Designing a minibinder against ribosomal protein eL19

The binder covers two mostly helical regions of large ribosomal subunit protein eL19. One is rich in aspartate and glutamate, while the other mixes arginines with aromatic and acidic side chains. The starting design is a helical minibinder of 92 residues.

Target: MTDLSAQKRLAADVLDVGKNRVWFNPERQGDIADAITREDVRELVDEGAIQAKDKKGNSRGRARERQKKRAYGHQKGAGSRKGKAGARQNSKEDWESRIRAQRTKLRELRDEGTLSSSQYRDLYDKAGGGEFDSVADLERYIDANHGDA

Starting binder: GGPVSPENQALIAALDQFLETLRQRLEQGEATPGRIRRLMRRLLFENPELARQFIGDFEREARIVERITSAQSYYEFVEDQIDMLKDHLREQ

The predicted pose of the binder on its target:
Amino acid sequence: MTDLSAQKRLAADVLDVGKNRVWFNPERQGDIADAITREDVRELVDEGAIQAKDKKGNSRGRARERQKKRAYGHQKGAGSRKGKAGARQNSKEDWESRIRAQRTKLRELRDEGTLSSSQYRDLYDKAGGGEFDSVADLERYIDANHGDA
Amino acid sequence: GGPVSPENQALIAALDQFLETLRQRLEQGEATPGRIRRLMRRLLFENPELARQFIGDFEREARIVERITSAQSYYEFVEDQIDMLKDHLREQ
Repeated sequence: MTDLSAQKRLAADVLDVGKNRVWFNPERQGDIADAITREDVRELVDEGAIQAKDKKGNSRGRARERQKKRAYGHQKGAGSRKGKAGARQNSKEDWESRIRAQRTKLRELRDEGTLSSSQYRDLYDKAGGGEFDSVADLERYIDANHGDA
Repeated sequence: GGPVSPENQALIAALDQFLETLRQRLEQGEATPGRIRRLMRRLLFENPELARQFIGDFEREARIVERITSAQSYYEFVEDQIDMLKDHLREQ
């Protein structure tokens, strides 16, 4: 159905293998069909949608685990326990939630006319760079630096 | 402002159609952040005027937000970028 021959040639070039060693995941063919650039192909390789197949009969090549994965001396941090619950596991989800809340607020301020397009763009970039810890922090910054009465 | 030029009207229409396509794929469960990023590259490849004006902004922001793991949140980021682009096109 979908002609992926251009993608196969590109993938063979990116992977530095013959086209007969290029494997496309059958469940991802729509995504592969959208690929145009070498960077697109590299991302699809990283995601597992495109792979270079081994010749039949190989083991997976010596998995030389350098000595053990990561031997330790031991212990983490020097010091006290970091005992705060959730401090580590939630960091990504917490960041995503905080940035979405800040962006929602910025859209509201733009839509009601409180921020010009240029101010909105500037604040949007600062929020994405991590400049504000919360919506309250963002609002305080706006009042001090970009505020209108 | 003044009226939007016919060229910029066409670019705005292409951006609107692109967002609608993304929304439909998201609703069908067929969008991931990676696929959205690749579709964005295709849009810019097919529309060199957009690429010339805004490609650095999109690439920089995409790298900053690669921590976004949900397709919905990534779509919202892309929608924001496209809305800013449309505002720029209307102001020319």

All structures and outcomes here are computed rather than measured, so real binding may differ. Each candidate is made from, and compared with, the best design so far, called the reference. Substitutions always belong to the binder.

1. What follows from R35K with M84R? R35, in helix 2, forms a salt bridge with target D34 and contacts G30 and D31; M84, in helix 4, rests against target Y120, R121 and Y124. Prediction: The candidate ranks far lower, with no reliable placement on the target. Lysine may not reproduce arginine's hydrogen bonds, and target R121 may repel the new arginine.

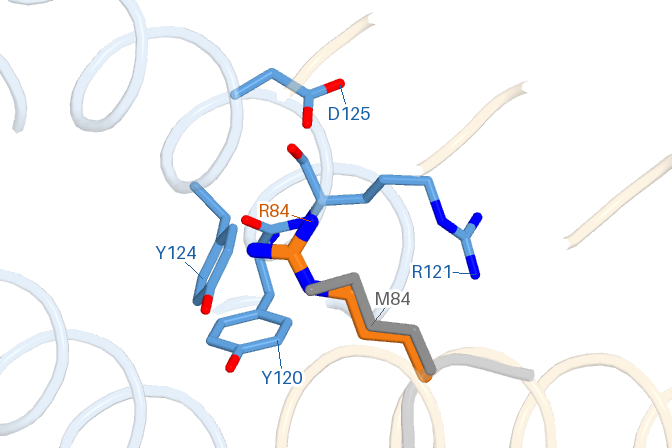
M84R overlaid on the reference pose, with the old side chain gray, the new one orange and target Y120, R121, Y124 and D125 blue. Dashes in these pictures mark polar contacts in a single prediction; the text counts only contacts that most of the models share.

2. How do G34A, R38K and E61M fare? Binder G34 grazes target E43 and E47, R38 pairs with target D31, E43 and E47, and E61 lies near the like-charged target D125. Prediction: A large loss. The binder cannot be placed with confidence. Perhaps lysine cannot span three acids as arginine does, though any of the substitutions could be responsible.

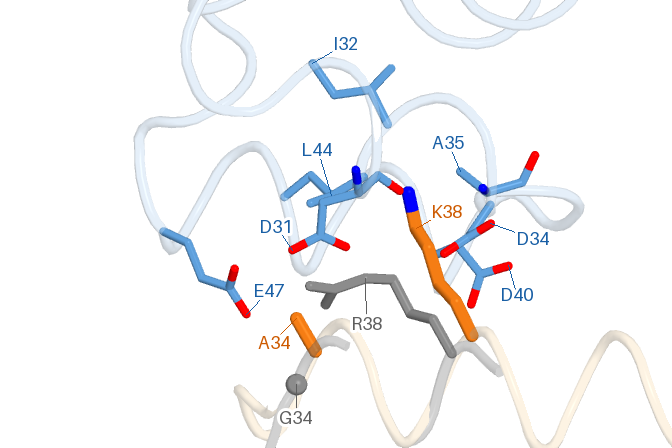
R38K and G34A overlaid on the reference pose, near target D31, D40, L44 and E47.

3. What about R42A, V65E and E91D? R42 lies against target I36 and pairs with target D34, while V65 and E91 only brush target R103 and S117, respectively. Prediction: This combination ranks far lower. E65 gains a salt bridge to target R103, but A42 and D91 hold no steady contacts, and binder R35 and R38 lose some of theirs. Loosening helix 2 probably outweighs the new pairing.

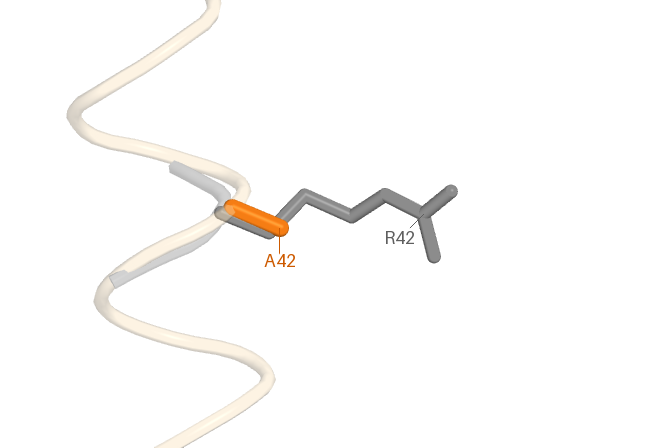
R42A, with the reference binder overlaid on the new pose.

4. Where do R41Y and E91T rank? R41 forms salt bridges with target E39, D40 and E43; E91 hardly reaches target S117. Prediction: Far lower than the reference. Neither new residue keeps a steady contact, the binder shifts, and its R35 loses its partners. A neutral ring seems a poor replacement for a positive charge among three acids.

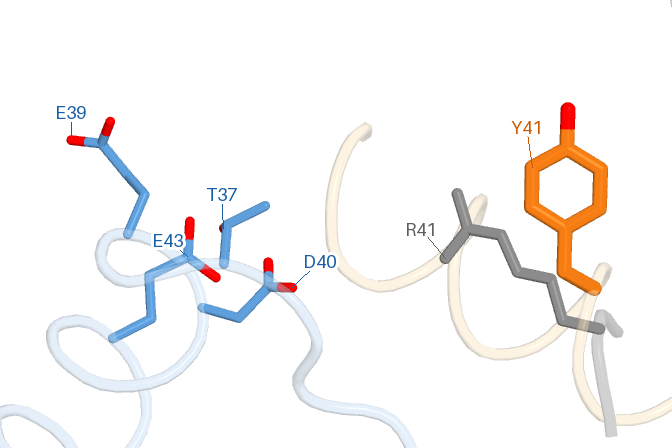
R41Y beside target T37, E39, D40 and E43.

5. What do S73T, D80P and D83L do in helix 4? S73 hydrogen-bonds to target E96 and R100, D80 pairs with target R107 and hydrogen-bonds to Y124, and D83 skims target R110. Prediction: They bring a loss. T73 bonds only to target R100, P80 merely rests on Y124, and L83 has no steady partner. Proline removes a salt bridge and may also strain the helix.

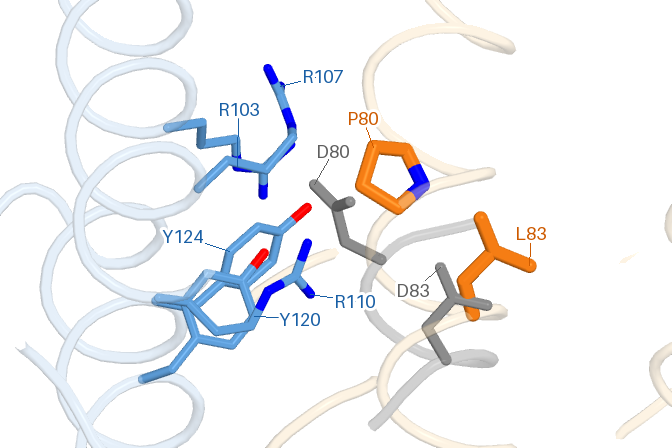
D80P and D83L near target R107, R110 and Y124.

6. Do F45M, D80S and M84L help or hurt? F45 sits on target I36, D80 holds target R107 and Y124, and M84 lies along target Y120, R121 and Y124. Prediction: The predicted loss is large. The binder moves, with M45 and L84 making only glancing contact, while S80 keeps target Y124 but not R107. Thinner packing and the missing salt bridge may both contribute.

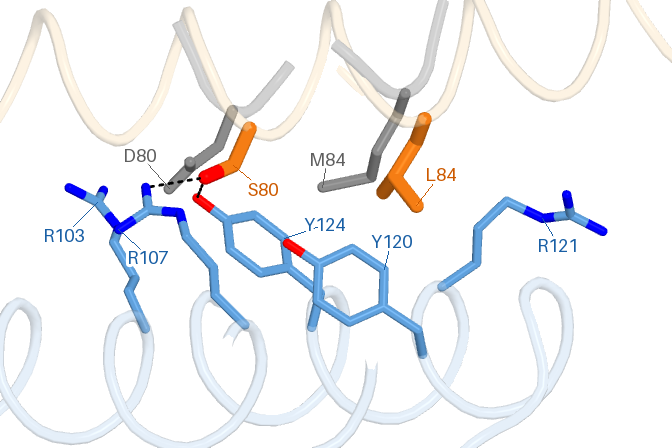
D80S and M84L with target R107, Y120, R121 and Y124.

7. How are two tyrosines, R37Y and D80Y, received? R37 makes a salt bridge with target E43, as D80 does with target R107. Prediction: The pair ranks far lower and yields no dependable complex. Trading a charge for a bulky ring in both regions plausibly disrupts the fit.

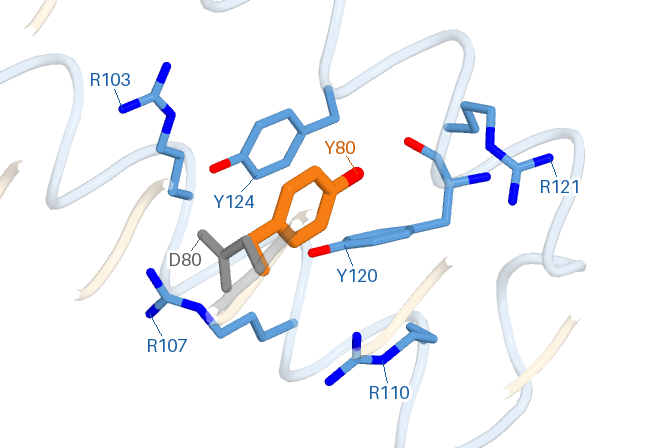
D80Y overlaid on the reference pose, near target R107, Y120 and Y124.

8. What comes of R35V, I68T and D80N? R35 engages target G30, D31 and D34, loop residue I68 leans on target W95 and E96, and D80 meets target R107 and Y124. Prediction: A large loss, with the binder's position left uncertain. Two salt-bridging charges and some nonpolar surface disappear together, so their shares cannot be separated.

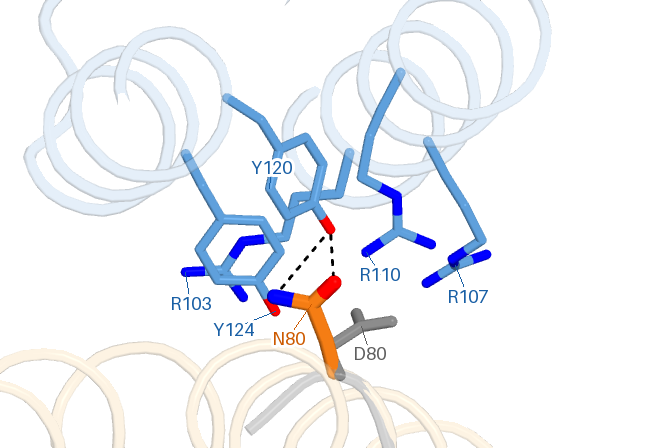
D80N among target R103, R107, R110, Y120 and Y124.

9. How do R41I, F45L and E91Q compare? R41 pairs with target E39, D40 and E43, F45 covers target I36, and E91 grazes target S117. Prediction: They rank far lower. None of the new residues holds a contact, although binder R60 gains a salt bridge to target D125. As in candidate 4, removing the charge of R41 is a likely cause.

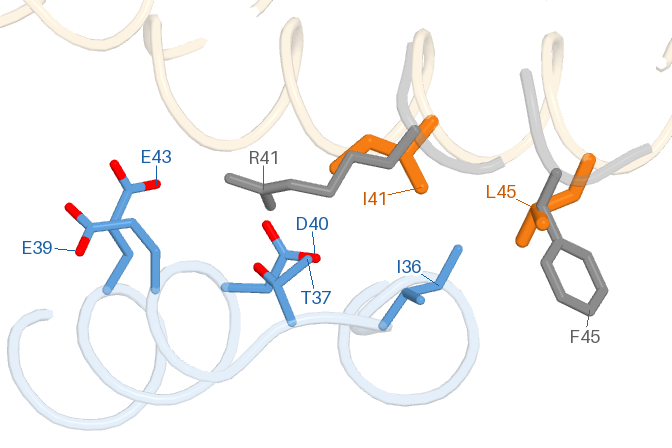
R41I and F45L facing target I36, E39, D40 and E43.

10. What happens with V65G and S73V? V65, in helix 3, just reaches target R103, and S73 hydrogen-bonds to target E96 and R100. Prediction: The candidate ranks higher and becomes the reference, carrying both substitutions forward. G65 has no steady contact, V73 lies against target R100, and binder F77 now meets target R103. Packing along the arginines' nonpolar stems may repay the lost hydrogen bonds, but neither substitution is tested alone.

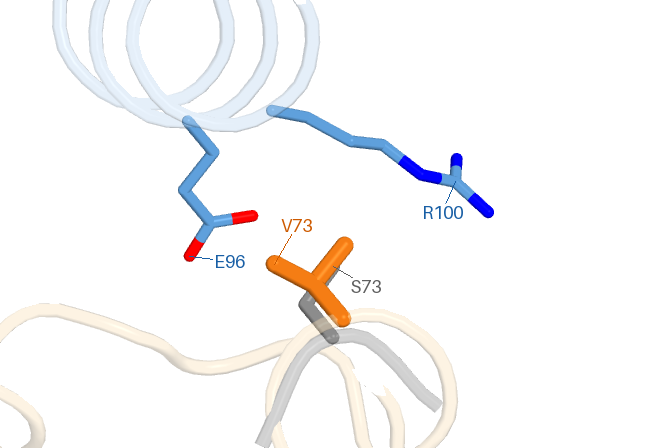
S73V beside target E96 and R100.

11. Which way do S70T and F77I move the ranking? In the new reference, S70 only brushes target E96, and F77 rests on target R103. Prediction: The design ranks lower. T70 remains marginal, I77 skims target I99, R103 and Y124, and binder D80 loses its hydrogen bond to Y124. Isoleucine probably covers this surface less well than a flat ring.

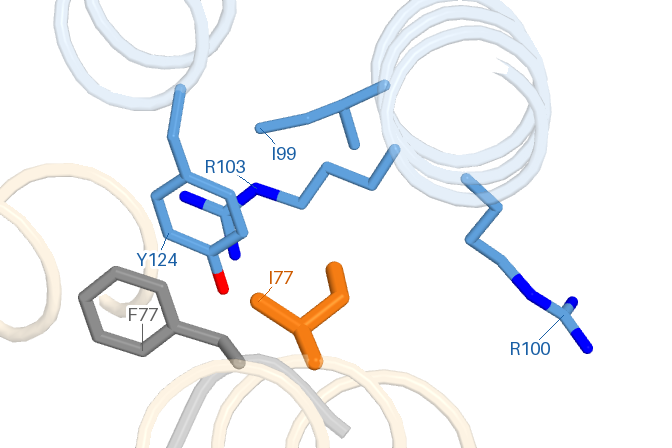
F77I with target I99, R100, R103 and Y124.

12. What is the effect of I68Q with D80Q? I68 sits against target W95, while D80 bonds to target R107 and Y124. Prediction: A large loss results. The binder shifts, Q68 only grazes target G128, and Q80 keeps just a hydrogen bond to target R107. Glutamine apparently cannot stand in for the hydrophobic contact, the negative charge, or both.

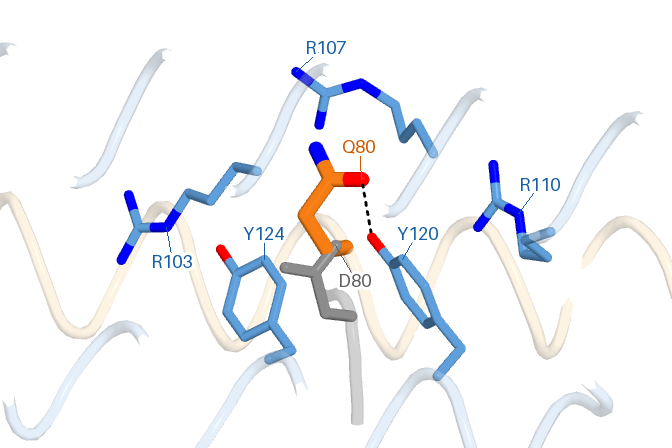
D80Q near target R107, Y120 and Y124.

13. How do E61R, I68W and S70Y perform? E61 is near the like-charged target D125, I68 contacts target W95, and S70 lightly touches target E96. Prediction: The trio ranks far lower, and no trustworthy pose emerges. Two large rings may crowd the loop, masking any benefit from the charge reversal.

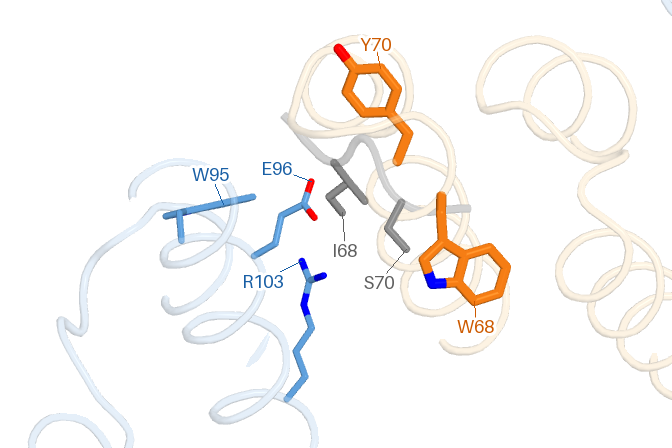
I68W and S70Y overlaid on the reference pose, by target W95, E96 and R103.

14. Where do F45H, R60K and E66K land? F45 rests on target I36; in helix 3, R60 pairs with target D125 and E66 has no steady partner. Prediction: A gain, and all three pass into the new reference. H45 keeps the I36 contact, K60 scarcely reaches D125, and K66 forms a salt bridge with target E39 while lying against E43. Binder R37 and R38 also add packing. Turning an acid into a base beside the acidic patch is the likeliest reason, though it is not isolated.

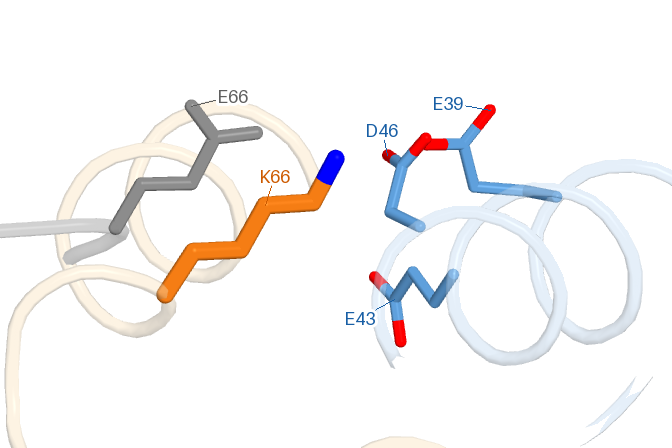
E66K facing target E39, E43 and D46.

15. What do I68R and F77L bring? I68 now contacts target W95 and E96, and F77 spans target I99, R100 and R103. Prediction: This candidate ranks lower. R68 trades its packing for a backbone hydrogen bond with target K92, and L77 meets target Y124 instead. Giving up both sets of packing contacts probably explains the loss.

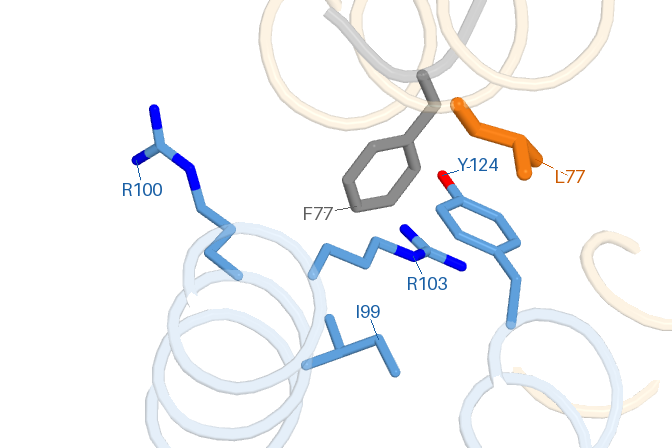
F77L among target I99, R100, R103 and Y124.

The best design overall is candidate 14, which carries F45H, R60K, V65G, E66K and S73V. It ranks far higher than the start, and its interface is predicted with confidence.

Final binder: GGPVSPENQALIAALDQFLETLRQRLEQGEATPGRIRRLMRRLLHENPELARQFIGDFEKEARIGKRITSAQVYYEFVEDQIDMLKDHLREQ

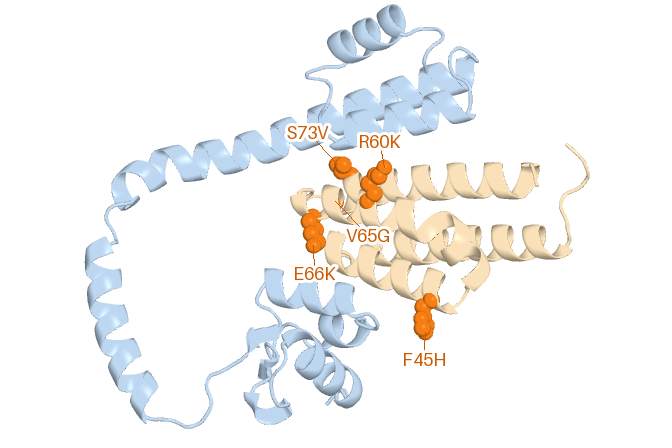
The final complex, with the target pale blue, the binder pale orange and side chains that differ from the start as orange spheres.

Against the target's acidic patch (D31, D34, E39, D40, E43 and E47), the predictions favor positive charge: arginines at binder positions 35, 37, 38 and 41, joined by lysine at 66. Next to these, binder R42 and a ring at 45, either histidine or phenylalanine, cover target I36.

In the other region, they favor nonpolar packing, with binder I68 on target W95, V73 on target R100, F77 across target I99, R100 and R103, and M84 against target Y120, R121 and Y124. Binder acids complete the modelled fit, notably D80, which reaches both target R107 and Y124.

The predictions argue against replacing the interface arginines of helix 2, even with lysine, against changing D80 or M84, and against polar or bulky residues at binder position 68 or aliphatic ones at 45 and 77. Because every candidate combines substitutions, each of these preferences remains an inference.